# Shaping a minibinder for an Asp23/Gls24 family protein

The surface this binder covers combines strands, neighbouring loops and parts of helices, with both nonpolar and charged side chains. It belongs to the target, a bacterial envelope stress response protein of the Asp23/Gls24 family.

Target sequence: MPINKSTEFGTIQISLDAIAALAGGTITESYGIVGMASQKTFKDGLAELLKRENYAKGVIVRQNDGGLILDLYIIAMQGIKLGEVIHEAQQRVKYVLEKTLEVKVQEVNVWVQGVRVSR

Starting minibinder, 81 residues: SNTERIAAAIGYFGDNVGIKITPNPEGVFEEAKQYYEMAVRLYEAAEKDEKLKFALPEIEAAIEFLEKLMEILQKEIEENQ

Backbone model:
């Protein structure tokens, strides 16, 4: 279901796929995050990852009265301070979405499904 | 049957393994440890059942992921003490 935004000139319709793509693209630009993963099985995640050009993969967008809730499934880099990296990534995703799309982001939740060496 | 029950458990584990990151690294570590212990038990069960040996590489990959994650979290916990 798309998100409708009212402006002084009318309504803007924003697809959930667009929100997911922006969130996925944004979080993968963060230091310490190698890429997105599927929220499903390892086999499903591997198949999806090999098709890898879709940043929306590994992102679930939900909404309630308080705004958007984002569930992001990622692969983290080995050797990082995970808590700090993820906290900064959560803040960046929230900021980018709110500024770019003028939506309210209530939660950015992050699950790690893999740890990789970036080399 | 016992084989079917174990296969269902493996499928459920594979569909749900993933660790939510919160500001509490001790809590995140404990969740990862629970998944790790489950993965070890599933590996042992599948290893003993010829019909389930096809799943061993996937379970092993999960064990490796969880070990790496627990190592990261242990270091963070120790640095905070």

All structures and binding effects here are computed rather than measured, so they may be mistaken. Each candidate is made from the best design so far, called the working design, and compared with it.

## 1. Candidate I72M

Problem: Binder I72, in helix 3, rests against target V115. Is I72M a predicted gain, loss or wash?

Solution: A gain, and the change enters the working design. M72 keeps target V115 and adds target Q78, although binder E76 stops packing against target L82. The longer, unbranched side chain probably reaches further across this surface.

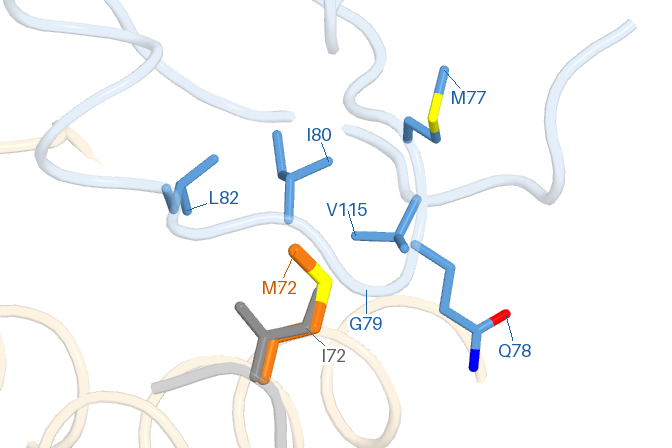
I72M, with the old side chain in gray, the new one in orange and target residues, including Q78, I80 and V115, in blue. Here and below, any dashes link polar atoms that lie close in one sampled model; a bond that most other predictions lack is treated as absent in the text.

## 2. Candidate E4D with E76K

Problem: Binder E4, in helix 1, has no lasting target contact, while E76, in helix 3, hydrogen-bonds to the backbone of target L82 and G83. In the model, do E4D and E76K tighten or loosen the complex?

Solution: They loosen it greatly and are dropped. No reliable binding arrangement emerges. E76K is the likelier cause, since lysine cannot accept hydrogen bonds from backbone amides, but the pair does not isolate it.

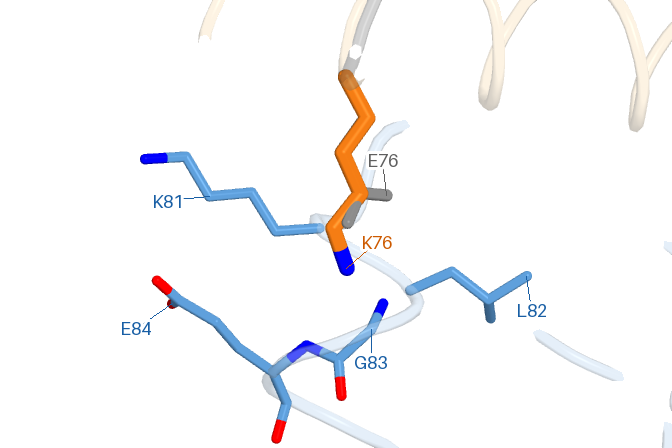
E76K, overlaid on the earlier pose, with target K81, L82, G83 and E84.

## 3. Candidate I19Q

Problem: Binder loop residue I19 forms a backbone-to-backbone hydrogen bond with target V112. How does I19Q alter the predicted interaction?

Solution: It is sharply diminished, so I19 stays. The model cannot place this candidate with confidence. Glutamine could make the same backbone bond, so that contact does not explain the loss. Perhaps isoleucine helps hold the loop in shape.

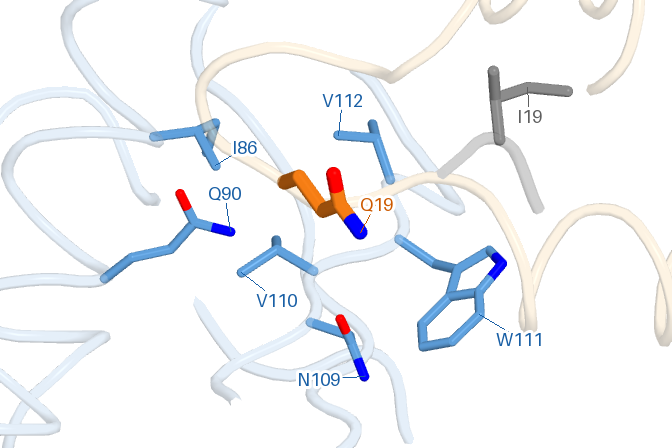
I19Q, overlaid on the earlier pose, with target I86, Q90 and N109 to V112.

## 4. Candidate I10W with V17Q

Problem: Binder I10, in helix 1, lies against target F42, and the backbone of binder loop residue V17 hydrogen-bonds to target Q113. Are I10W and V17Q a computed gain, loss or wash?

Solution: A large loss, and neither is kept. W10 still meets target F42, while Q17 touches target K40 and lacks the bond to Q113. Tryptophan's bulk or glutamine's polarity may disturb the fit.

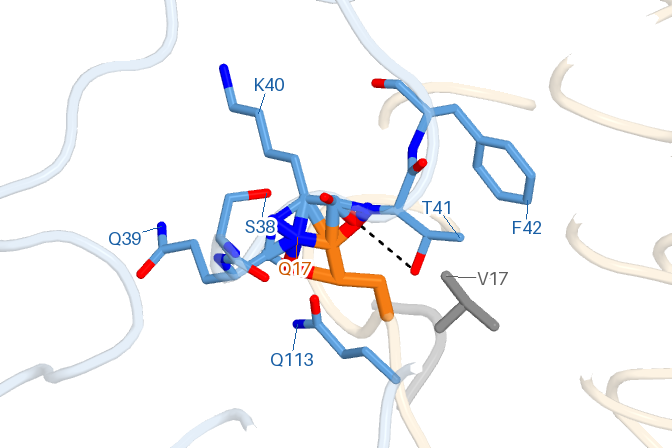
V17Q near target K40, F42 and Q113.

## 5. Candidate F65Q

Problem: Binder F65, in helix 3, covers target V112, Q113, G114 and V115. Does F65Q tighten or loosen the modelled complex?

Solution: It loosens it severely, and F65 stays. The candidate has no dependable bound pose. A flexible polar side chain is probably a poor substitute for a broad ring lying over valines and glycine.

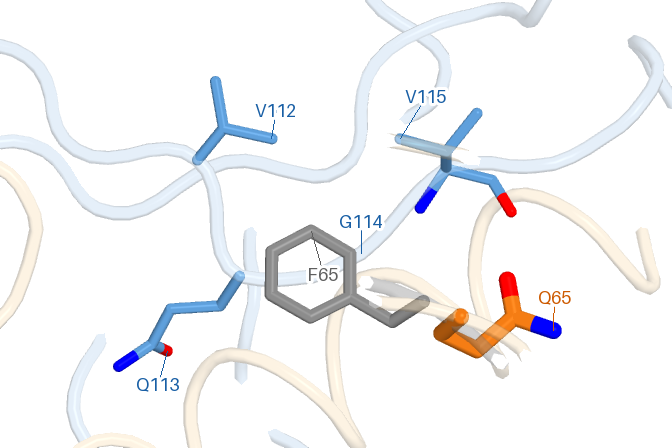
F65Q, overlaid on the earlier pose, with target V112 to V115.

## 6. Candidate F54S

Problem: Binder F54, in helix 3, makes no consistent contact with the target. How does F54S alter the computed interaction?

Solution: It leaves it essentially unaltered, and the working design keeps F54. Serine does not engage the target either, which suggests that this ring contributes little to the interface.

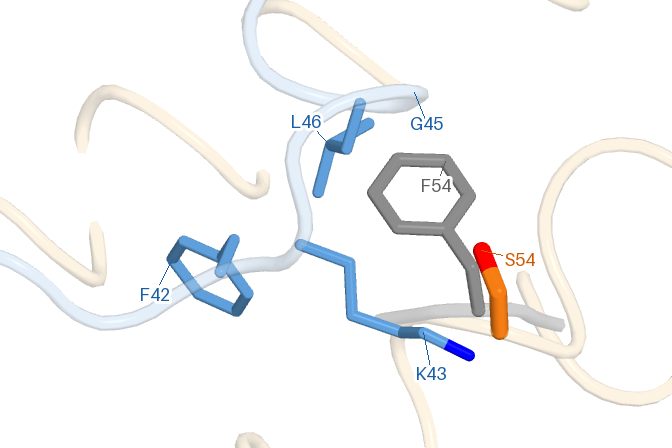
F54S with target F42, K43, G45 and L46.

## 7. Candidate F65H

Problem: The ring of binder F65 spans target V112 to V115. Is F65H a predicted gain, loss or wash?

Solution: A large loss, so the change is dropped. The binder's placement becomes uncertain. Histidine is aromatic but smaller and more polar. Together with F65Q, this suggests that the site needs a large nonpolar face.

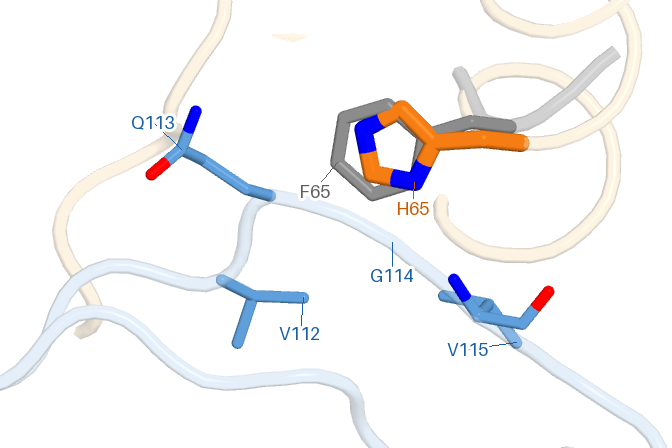
F65H beside target V112, Q113, G114 and V115.

## 8. Candidate E76R

Problem: Binder E76 hydrogen-bonds to the backbone of target L82 and G83, at the start of a helix. In the model, does E76R tighten or loosen the complex?

Solution: It loosens it greatly and is set aside. No convincing pose is found. The first turn of a helix exposes backbone NH groups and carries partial positive charge, which probably suits a carboxylate far better than arginine or lysine.

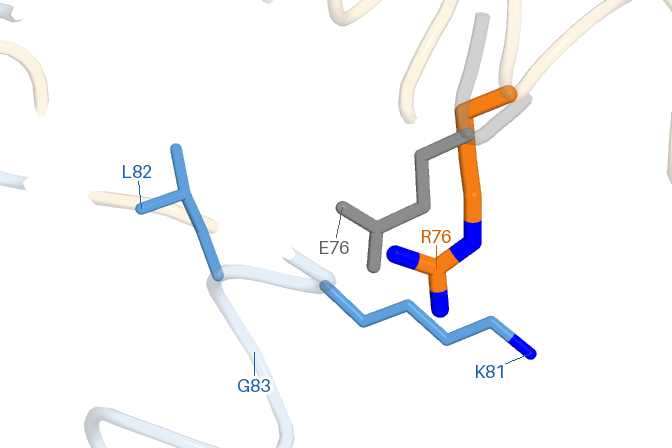
E76R beside target K81, L82 and G83.

## 9. Candidate E76Q

Problem: Binder E76 bonds to the main chain of target L82 and G83. How does E76Q, which swaps its carboxylate for an amide, alter the predicted interaction?

Solution: It is strongly diminished, and E76 stays. Again the model settles on no trustworthy arrangement. Glutamine has nearly the shape of glutamate, so the negative charge appears to matter.

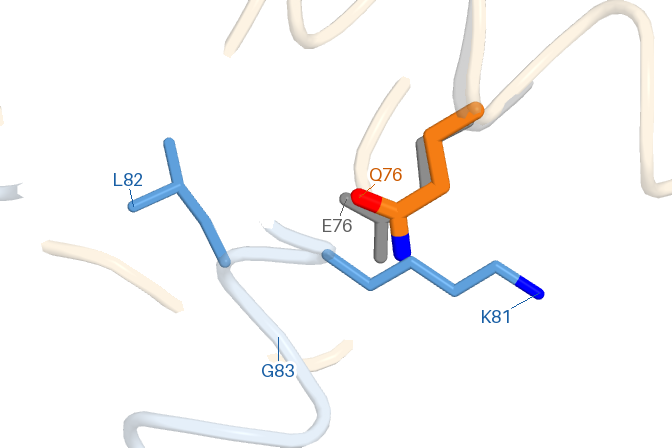
E76Q beside target K81, L82 and G83.

## 10. Candidate G14L with P25L

Problem: Binder G14, in helix 1, only grazes target F42, and binder P25, in helix 2, has no regular target partner. Are G14L and P25L a computed gain, loss or wash?

Solution: A gain, and both join the working design. L14 brushes target L46, and L25 brushes target G83. Binder E76 adds a hydrogen bond to the backbone of target E84, despite nearing its negative charge. The leucines may steady their helices or adjust how the binder sits, but neither can be credited alone.

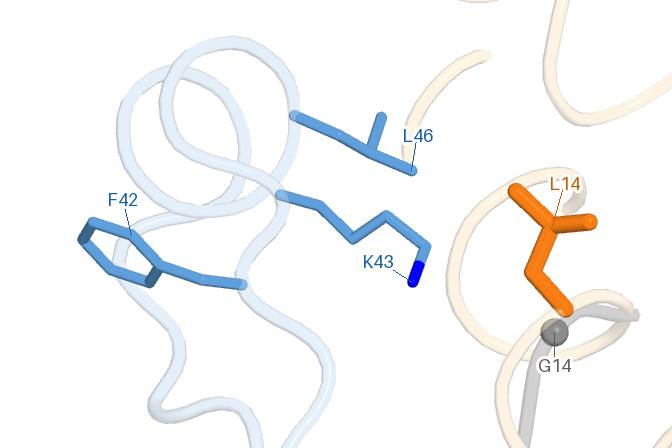
G14L near target F42, K43 and L46.

## 11. Candidate K20V with E79W

Problem: Binder loop residue K20 lies along target N109 and W111, and binder E79, in helix 3, forms a salt bridge with target K81. Do K20V and E79W tighten or loosen the modelled complex?

Solution: They loosen it and are dropped. V20 reaches only target W111, while W79 leans on target K81 without pairing charges. Either the missing salt bridge or the shorter reach could be responsible.

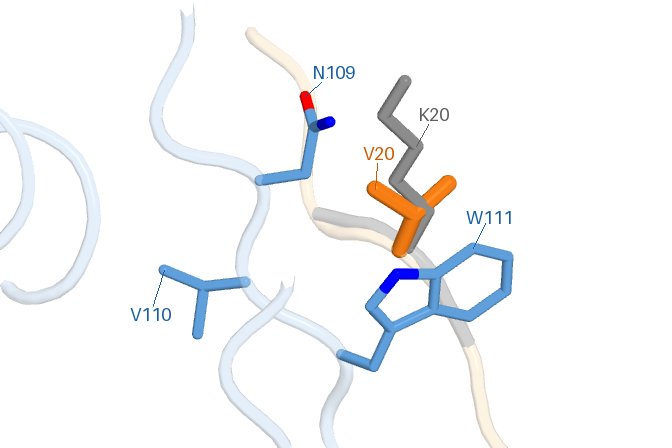
K20V beside target N109, V110 and W111.

## 12. Candidate V17T with I19M

Problem: Binder V17 now skims target Q113, and binder I19 pairs its backbone with target V112. How do V17T and I19M alter the predicted interaction?

Solution: It is greatly diminished, and neither is kept. The pose is too uncertain to show contacts. Alongside candidates 3 and 4, this hints that the loop prefers nonpolar, beta-branched residues here, though position 17 is not changed alone.

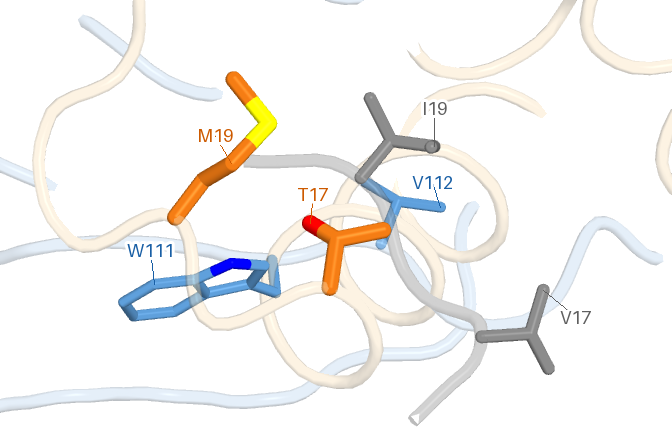
I19M and V17T, overlaid on the earlier pose, with target W111 and V112.

## 13. Candidate K20P

Problem: Binder K20 rests on target N109 and W111. Is K20P a predicted gain, loss or wash?

Solution: A loss, so K20 stays. Like valine, proline retains target W111 and gives up N109. Its shorter reach or constrained backbone may carry a cost in this particular working design.

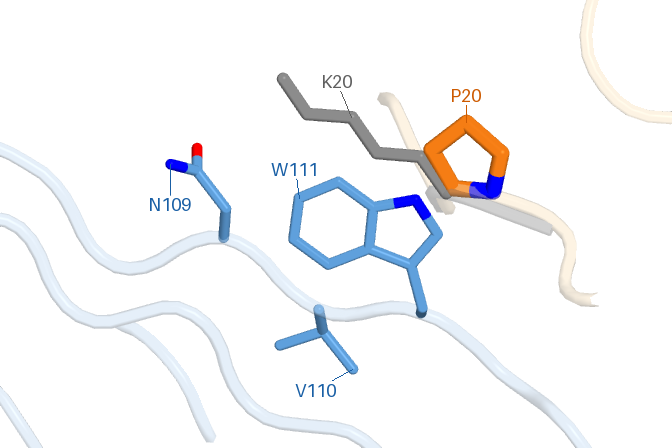
K20P beside target N109, V110 and W111.

## 14. Candidate M72I with E76N

Problem: Binder M72 touches target Q78, I80 and V115. Binder E76 lies against target K81 and bonds to the backbone of L82, G83 and E84. In the model, do M72I and E76N tighten or loosen the complex?

Solution: They loosen it and are not carried forward. I72 loses target I80. N76 still meets target K81 but bonds to the backbone of I80 and L82. Both changes may contribute. These alternative bonds might explain why neutral asparagine preserves a pose where glutamine, in an earlier working design, does not.

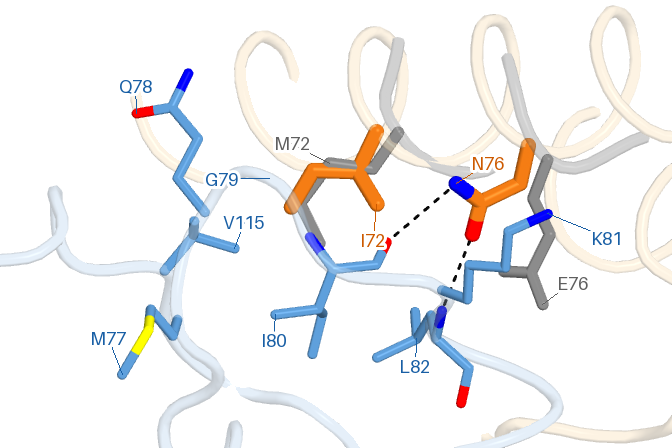
M72I and E76N with target Q78, I80, K81, L82 and V115.

## 15. Candidate A55Y with E58R

Problem: In binder helix 3, A55 has no persistent target contact and E58 sits against target K43. How do A55Y and E58R alter the computed interaction?

Solution: It is enhanced, and both enter the working design. R58 hydrogen-bonds to the backbone of target K43 and touches G45, while Y55 finds no stable partner. Binder V17, A61 and A62 now close around target F42. Arginine may anchor this end of the interface, although tyrosine could contribute indirectly.

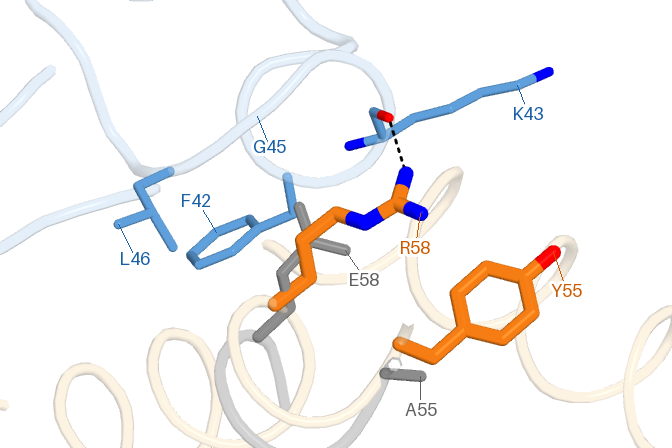
E58R and A55Y with target F42, K43, G45 and L46.

## 16. Candidate L14D with M72I

Problem: Binder L14 now rests on target F42, and binder M72 on target Q78 and V115. Are L14D and M72I a predicted gain, loss or wash?

Solution: A large loss, and both are dropped. D14 only grazes target T41 and F42, binder A62 loses its contact with F42, and I72 keeps target Q78 and V115. A charge beside the nonpolar ring is probably costly, though candidate 1 suggests that M72I shares the blame.

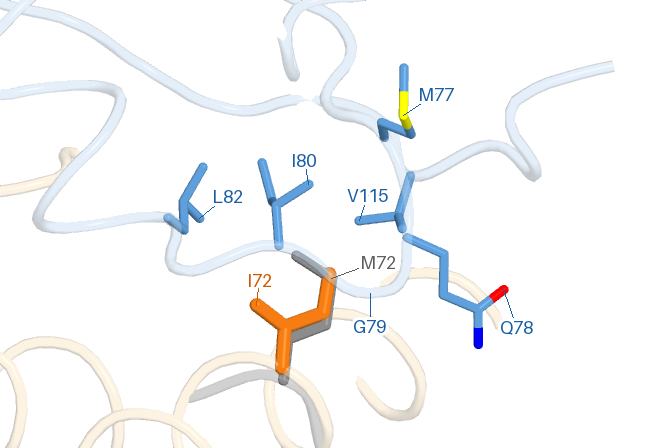
M72I with target Q78, I80 and V115.

## 17. Candidate Y35K

Problem: Binder Y35, in helix 2, has no sustained contact with the target. Does Y35K tighten or loosen the modelled complex?

Solution: It tightens it, and the working design takes K35. Lysine has no steady partner on the target either, so contacts do not explain the result.

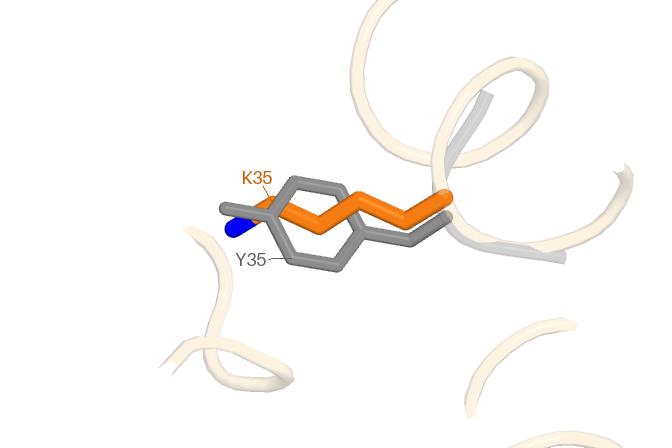
Y35K, with no target residue close enough to be drawn.

## 18. Candidate K20P

Problem: Binder K20 still lies along target N109 and W111, in a working design that now includes K35, Y55 and R58. How does K20P alter the predicted interaction?

Solution: It leaves it about the same, and K20 is retained. P20 again touches only target W111. The same contact disappears in candidate 13, where the outcome is a loss, so the cost of proline seems to depend on the rest of the binder.

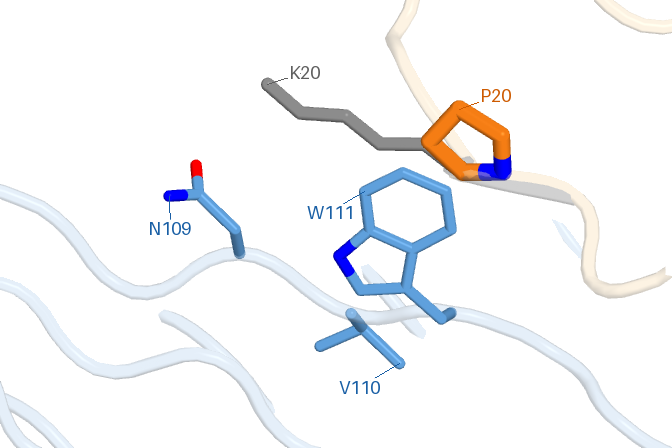
K20P with target N109, V110 and W111.

## The resulting design

The best design overall is candidate 17, which carries G14L, P25L, Y35K, A55Y, E58R and I72M. It is predicted to be far better than the starting design, and its interface is modelled with confidence.

Final sequence: SNTERIAAAIGYFLDNVGIKITPNLEGVFEEAKQKYEMAVRLYEAAEKDEKLKFYLPRIEAAIEFLEKLMEMLQKEIEENQ

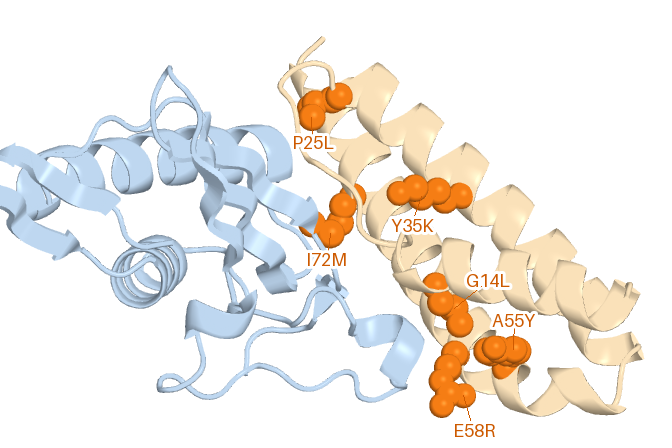
The whole final complex, with the target in pale blue, the binder in pale orange and side chains that differ from the start as orange spheres.

## What this target wants from a binder

Along the target strand, the predictions favor a loop whose I19 and I21 pair their backbones with target V112 and V110, with I21 also nestling against target L82, I86 and V112. They favor nonpolar, beta-branched residues at binder positions 17 and 19, while the need for K20 depends on context.

From binder helix 3, they favor a large nonpolar ring at 65 over target V112 to V115, a flexible methionine at 72 between target Q78 and V115, and glutamate at 76 to cap the helix beginning at target L82. Around target F42, the preferred design offers nonpolar L14, V17, A61 and A62, with R58 bonding to the nearby target backbone. Binder D15 and E79 pair with target K43 and K81, respectively. Neither these salt bridges nor the contacts around F42 are tested singly.

The predictions argue most strongly against polar replacements at binder positions 19 and 65, and against removing or reversing the charge at 76. On evidence from paired changes, they also discourage aspartate at 14 and polar residues at 17.